# Mutating a minibinder against a YlbF family regulator

The target is a YlbF family regulator from Bacillota: MFFEFKEGSFLALIEKAKELGREIKNSSEYQDLKKKEQGLSDDPEAKEILEQVQQVQQQLESAQNMGMQPDQEQINQFNELRQQMHQNDTVSAFAQAQQDLNELMKQVNQAITDGIEEASEDTE

Starting minibinder: MSKEEEEEEKEVMMQIRRFRLLFYMLQVDLYNPKKDPNNKKEFEDIMQNLQQLLIEVKHVYRRAKKNGMSKKLEKQLARIISMIKKLMKEAQ

The predicted pose of the binder on its target:
Amino acid sequence: MFFEFKEGSFLALIEKAKELGREIKNSSEYQDLKKKEQGLSDDPEAKEILEQVQQVQQQLESAQNMGMQPDQEQINQFNELRQQMHQNDTVSAFAQAQQDLNELMKQVNQAITDGIEEASEDTE
Amino acid sequence: MSKEEEEEEKEVMMQIRRFRLLFYMLQVDLYNPKKDPNNKKEFEDIMQNLQQLLIEVKHVYRRAKKNGMSKKLEKQLARIISMIKKLMKEAQ
Repeated sequence: MFFEFKEGSFLALIEKAKELGREIKNSSEYQDLKKKEQGLSDDPEAKEILEQVQQVQQQLESAQNMGMQPDQEQINQFNELRQQMHQNDTVSAFAQAQQDLNELMKQVNQAITDGIEEASEDTE
Repeated sequence: MSKEEEEEEKEVMMQIRRFRLLFYMLQVDLYNPKKDPNNKKEFEDIMQNLQQLLIEVKHVYRRAKKNGMSKKLEKQLARIISMIKKLMKEAQ
């Protein structure tokens, strides 16, 4: 009896988590992100911008390993590259889609937390 | 390598590009001199986004290891994990 109750509760929780995952995958935010990811692969200008991002990040990694922070000239270069990203429609659309999905996931995580706390307050 | 394995590795390569872009945007936001460095809410939002990104990159890294993907992909994911952790530590 305890084994069946304990196993049944675990399976029900896992099934609900899978349902949540399917709903996230079906969301407009997730679908839009997948579409914009393909857009990055199809746009040579966007691909070049992302390669420059990678080069800058390698420079920052080297500086971080030495405990250094970027100087003002490097910060200006970062802002110029960020401006190129905003001016490219493909990169900009992808960045917006990623932010939209991140916001959805924050709301989902908050709802899970709310459910735990509401149940505790209601029953206790 | 099967067609399913090739498709999964292509997906991970695209995810790595996504992770690099998102991480770069968060890095620039932390170093942006136009933002108020004393804005606790904005700083907490950036750190929360870094933590969420770290969780996602770790998940993809574990999948890549379990599925036996190329060492190049595993190394790229591990470097992104390391860079996020170092940034979060230095920002505190």

All structures and binding effects described here are computed predictions, not measurements.

## 1. R18->L/Y31->E

What happens with R18->L/Y31->E in the binder's first helix?

The modelled interaction gets weaker, so the starting design remains the baseline. R18 originally forms a salt bridge with target E37 and lies against L33, F94 and Q98, while binder Y31 touches target P70. The candidate cannot be placed reliably, and neither mutation can be blamed individually.

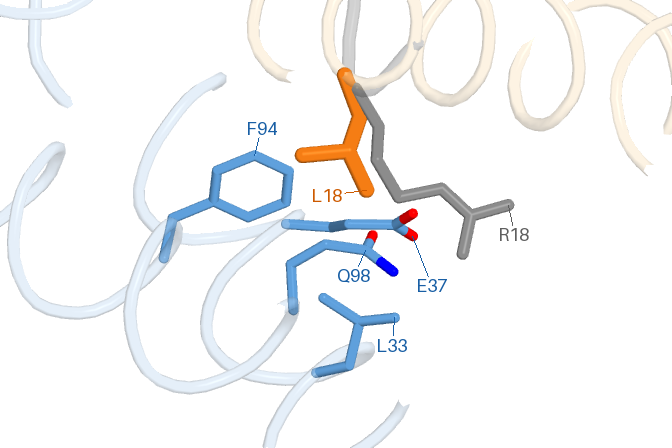
R18->L laid onto the earlier pose, with the old side chain gray, the new one orange, and target L33, E37, F94 and Q98 blue. The close-ups each come from a single predicted structure, whose polar contacts are dashed; the discussion ignores those that don't recur across predictions.

## 2. Y24->L/N32->L

How does the first helix take two new leucines, Y24->L/N32->L?

The pair is predicted to be neutral and is not kept. Y24 nestles among target V53, V56, Q57, L81 and M85 and hydrogen-bonds to the F78 backbone; binder N32 has no steady partner. The new pose is too uncertain to explain the tie.

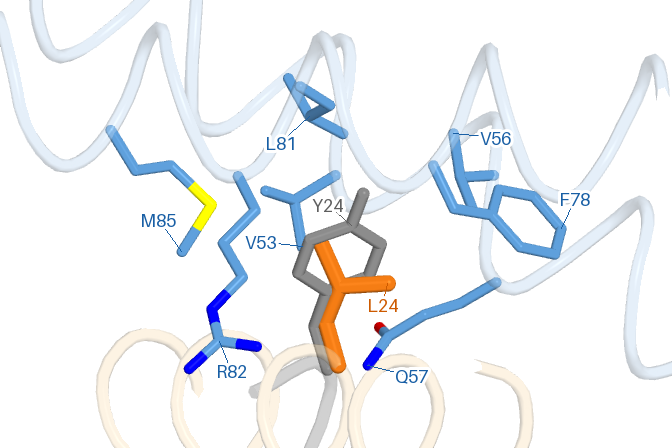
Y24->L beside target V53, F78 and M85.

## 3. K86->R

Does K86->R, which preserves a positive charge on the third helix, make a difference?

It scores about level with the baseline, which stays. Arginine keeps lysine's hydrogen bond to target N65 and adds contact with Q64, without evident advantage.

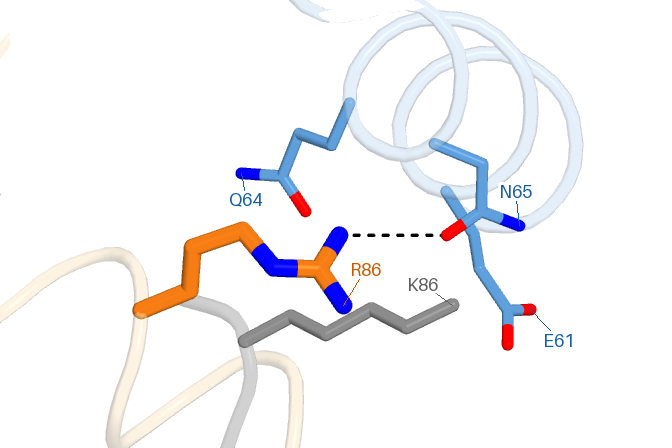
K86->R near target E61, Q64 and N65.

## 4. R79->I/E90->D

What follows from R79->I/E90->D, also in the third helix?

This candidate is predicted to impair binding and is dropped. Isoleucine cannot replace R79's salt bridge with target E61, whereas binder E90 only grazes target Q64. The lost bridge is a plausible cause, but the mutations are not separated and the new pose is unreliable.

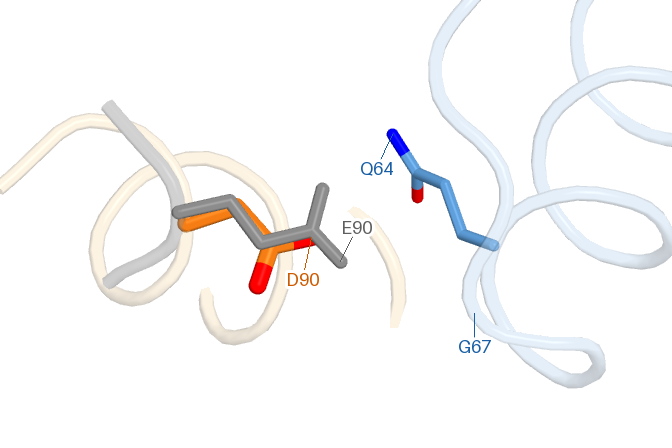
E90->D near target Q64 and G67.

## 5. Y24->I/N32->M

How does Y24->I/N32->M compare with the baseline?

The modelled interaction is essentially unchanged, and the baseline stands. I24 reaches only target V53 and Q57, and binder Q27 loses its hydrogen bond to that glutamine. Meanwhile M32 meets target N79 and R82, and binder V28 gains target F78. Gains and losses may cancel.

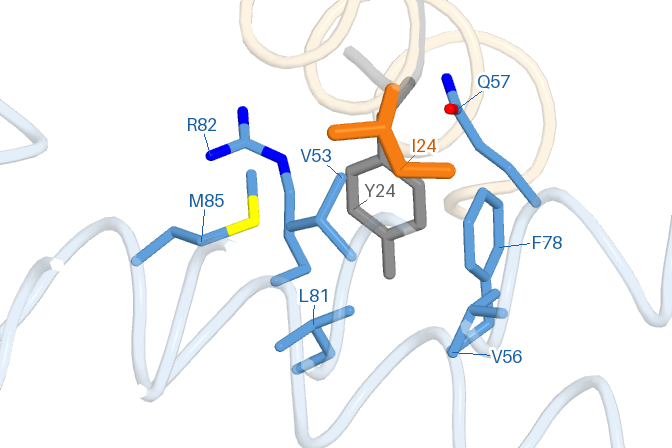
Y24->I among target V53, Q57 and F78.

## 6. M14->D/Q52->F

What does M14->D/Q52->F do across the first and second helices?

It is predicted to improve binding and becomes the baseline. Where Q52 merely brushes target N109, F52 rests on N102, M105 and K106, and binder D45 gains a salt bridge with that lysine. D14 trades methionine's contact with target E37 for a light touch on S41. An aromatic ring plausibly suits the methionine and the lysine's hydrocarbon stem, though either mutation could contribute.

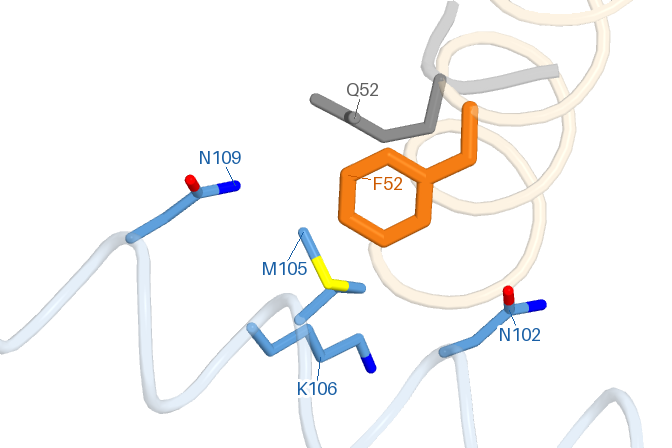
Q52->F with target N102, M105, K106 and N109.

## 7. K86->A

Does trimming a lysine with K86->A matter?

The mutation is predicted to be neutral and is left behind. Contact with target Q64 fades and binder R18 loses target L40, while binder F52 and E90 pick up target N109 and Q69, respectively. With arginine also tolerated, position 86 seems undemanding.

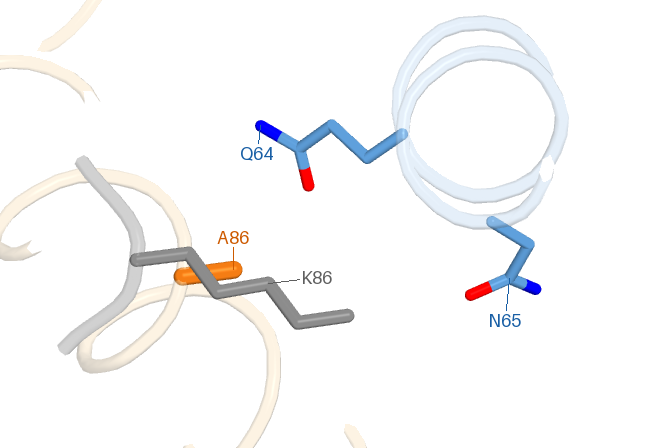
K86->A beside target Q64 and N65.

## 8. Y24->I

How does Y24->I fare by itself?

It scores below the baseline, so tyrosine stays. Isoleucine lacks the broad ring and the hydroxyl able to bond with the target's F78 backbone, and no dependable pose emerges. M32 may have compensated in candidate 5, but that baseline was different too.

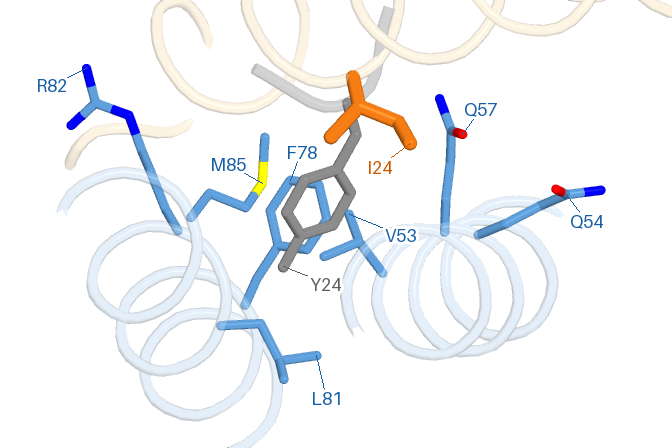
Y24->I near target V53, F78, L81 and M85.

## 9. Y31->W/P33->V

What comes of Y31->W/P33->V at the end of the first helix?

The modelled interaction gets stronger, and both mutations carry forward. W31 lies against target P70 just as tyrosine does, and binder position 33 has no consistent partner before or after. The contacts do not explain the gain.

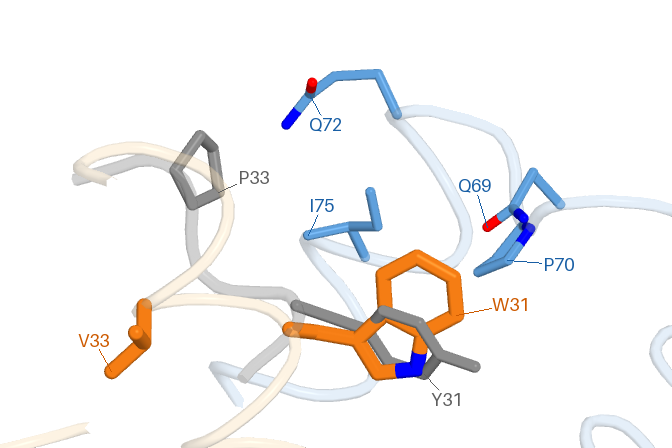
Y31->W/P33->V near target Q69, P70, Q72 and I75.

## 10. R18->A

What is the effect of shortening an interface arginine with R18->A?

The candidate scores far above the baseline and replaces it. A18 gives up the salt bridge to target E37 and the hydrogen bond to Q98, yet still touches E37 and F94. Farther along, binder V28 gains target F78 and N79. A small side chain may let the helix seat better, outweighing the lost polar bonds.

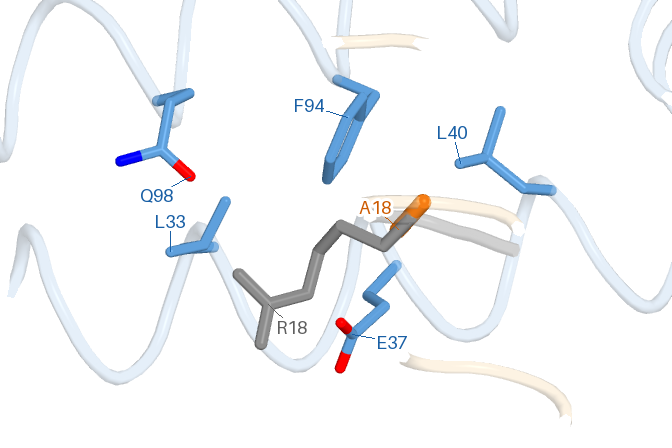
R18->A facing target E37, F94 and Q98.

## 11. Y24->V

With A18 in place, how does Y24->V perform?

It is predicted to destabilize the complex and is not adopted. Valine keeps target V53 and F78 and adds Q57, but loses V56, L81, M85 and the backbone hydrogen bond. Binder K41 also approaches the like-charged target K106. In this setting, valine appears to fill the pocket poorly.

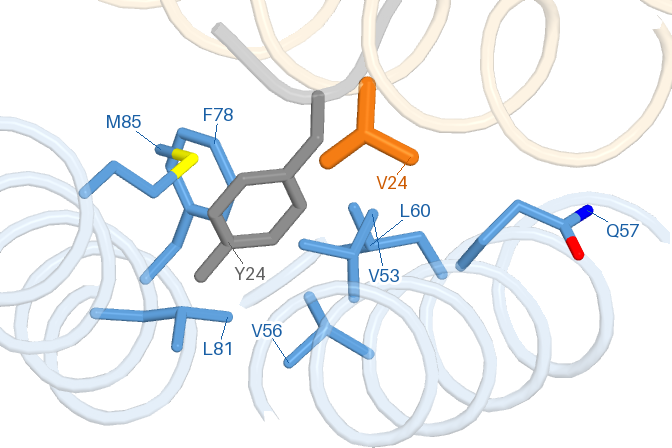
Y24->V among target V53, V56, F78 and M85.

## 12. N32->M/E56->M

What do methionines in the first and second helices, N32->M/E56->M, bring?

The modelled interaction weakens, leaving the baseline in place. M56 settles against target Q98, which glutamate only skims, but M32 exchanges a hydrogen bond to target N79 for a glancing contact with I75. Binder A18 and M25 also lose target E37 and R82, respectively. These losses may outweigh the added packing.

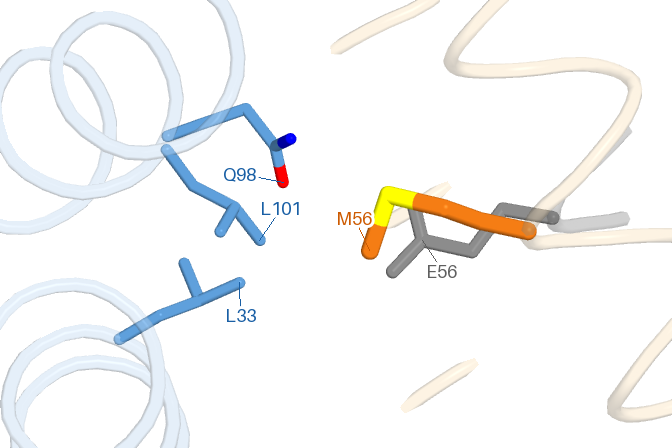
E56->M near target L33, Q98 and L101.

## 13. M83->R

How does M83->R, on the third helix near target E61, turn out?

It is predicted to be deleterious and is discarded. Arginine retains methionine's contact with target E61 and hydrogen-bonds to the Q57 backbone, but forms no salt bridge. Binder V28 loses target F78 and N79, suggesting that the larger, charged residue disturbs the first helix's fit.

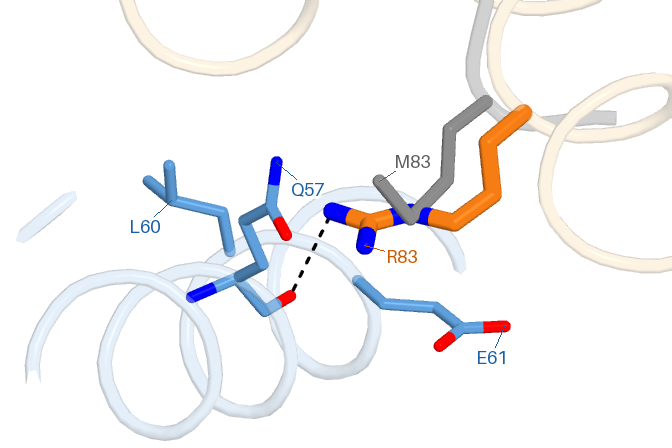
M83->R beside target Q57, L60 and E61.

## 14. Q48->R/E90->Q

What happens when Q48->R/E90->Q makes the binder more positive?

The pair scores below the baseline and is set aside. On the second helix, R48 puts a positive charge where neutral glutamine meets target K106. Binder F52 loses that lysine, and binder N49 loses its hydrogen bond to target Q99. Position 90 remains peripheral, so repulsion is the likelier, though unisolated, cause.

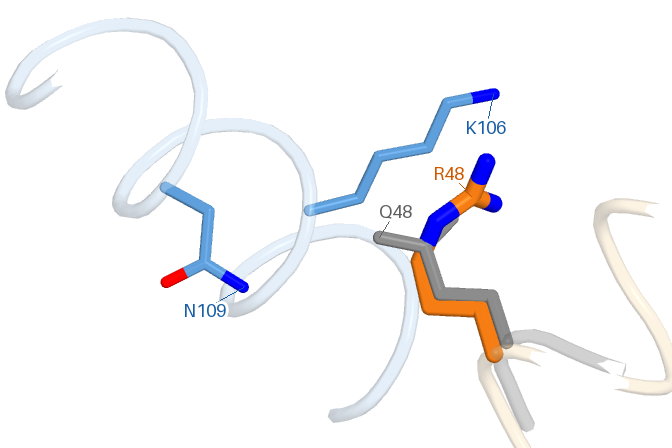
Q48->R near target K106 and N109.

## 15. L22->V/E90->H

Where does L22->V/E90->H land?

It is predicted to impair binding, so neither mutation stays. V22 touches target F94 and Q98 as leucine does, H90 loses glutamate's faint contacts, and binder V28 parts from target N79. Valine might fit less snugly, but the contacts offer little explanation.

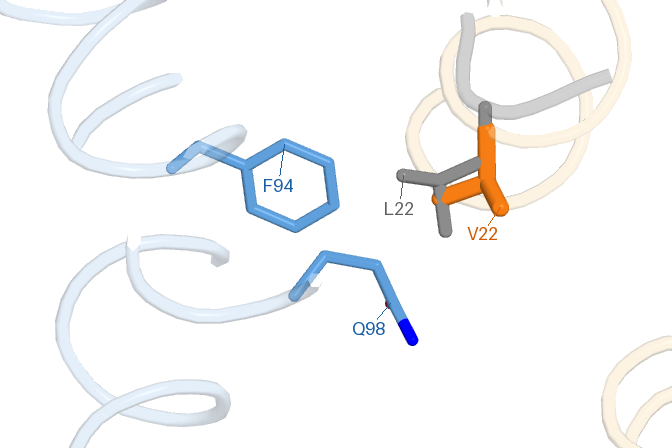
L22->V against target F94 and Q98.

## 16. Q15->K/Y24->V

What results from the first-helix combination Q15->K/Y24->V?

It is predicted to stabilize the complex and becomes the baseline. K15 turns a marginal contact with target E37 into a salt bridge, despite the nearby target K34. V24 lacks tyrosine's hydrogen bond but reaches target V53, V56, Q57 and M85, while binder Q27 and M83 gain target L60. Candidate 11 carries Y24->V alone on the same baseline, so K15 makes the difference, perhaps by adjusting how the helix sits.

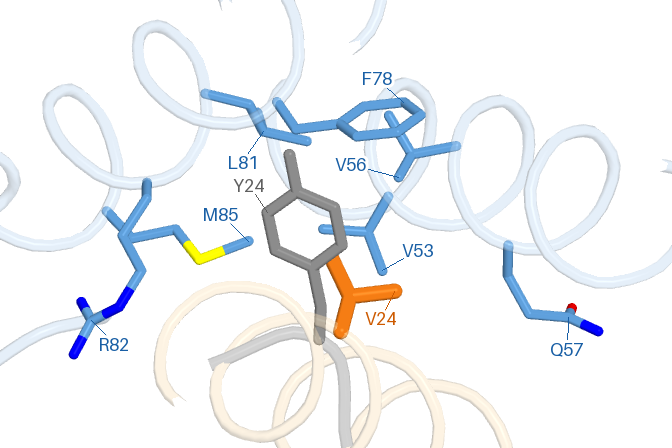
Y24->V with target V53, V56, Q57 and M85.

## 17. M83->R

How does M83->R behave on this baseline?

The modelled interaction gets much weaker, and methionine is retained. M83 now spans target Q57, L60 and E61. Arginine again bonds to the Q57 backbone but loses L60. Binder R20 loses its hydrogen bond to target Q57, and binder L21 and V24 lose target L40 and M85, respectively, again suggesting a disturbed first helix.

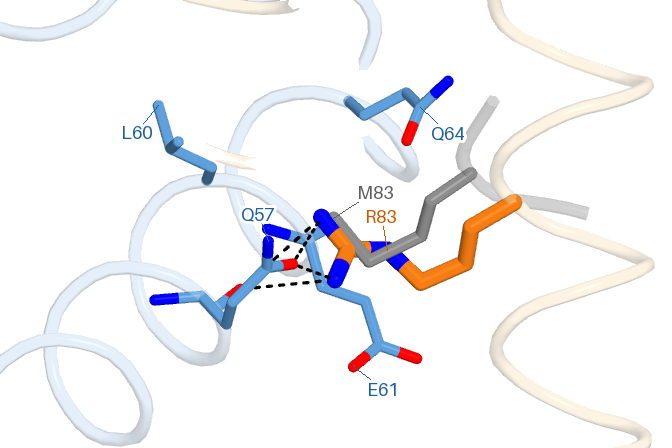
M83->R near target Q57, L60, E61 and Q64.

## 18. L21->I/D45->K

What does L21->I/D45->K, an isomer swap with a charge reversal, produce?

The candidate scores below the baseline and is not kept. I21 holds target L40, L50 and F94 but no longer reaches M85 or V91, and K45 forfeits the salt bridge to target K106. Shape, charge or both could be responsible.

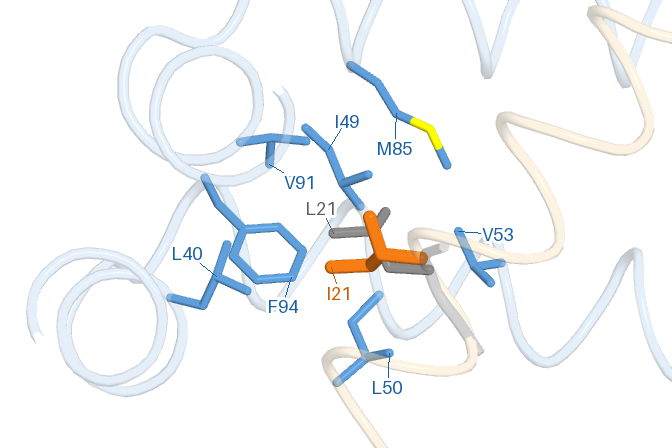
L21->I among target L40, L50, M85, V91 and F94.

## What the target wants from a binder

The overall best is candidate 16, which carries M14->D/Q15->K/R18->A/Y24->V/Y31->W/P33->V/Q52->F and scores far above the start: MSKEEEEEEKEVMDKIRAFRLLFVMLQVDLWNVKKDPNNKKEFEDIMQNLQFLLIEVKHVYRRAKKNGMSKKLEKQLARIISMIKKLMKEAQ

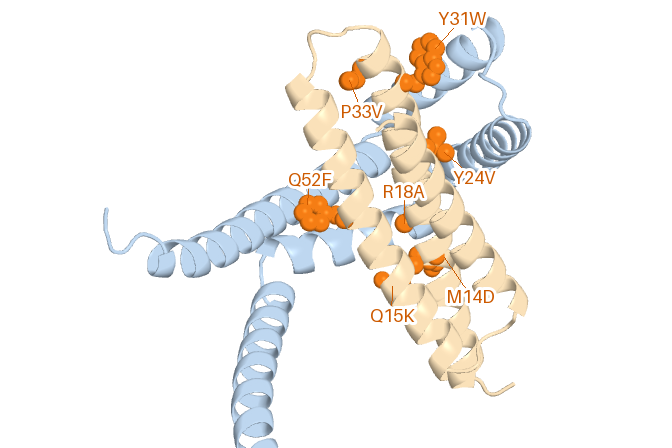
The final complex, with the target pale blue, the binder pale orange and mutated side chains as orange spheres.

The predictions favor a hydrophobic first-helix face, with L21, L22, V24, M25 and V28 covering the target surface around L50, V53, F78, M85 and F94. Small alanine at binder position 18 gives the clearest single gain. Position 24 depends on context: tyrosine beats isoleucine or valine introduced alone, but valine works alongside K15. On the second helix, aromatic F52 covers target M105, although its benefit is seen only together with D14. W31 and V33 are likewise favored as a pair.

Around this core, the models favor complementary charges: binder K15, D29, D45 and R79 pair with target E37, R82, K106 and E61, respectively. They also favor keeping polar N32 opposite target N79 and uncharged methionine at binder position 83, while position 86 is permissive. They argue against arginine at 83 and, on the less certain evidence of paired mutations, against β-branched residues at 21 or 22 and positive charges near target K106.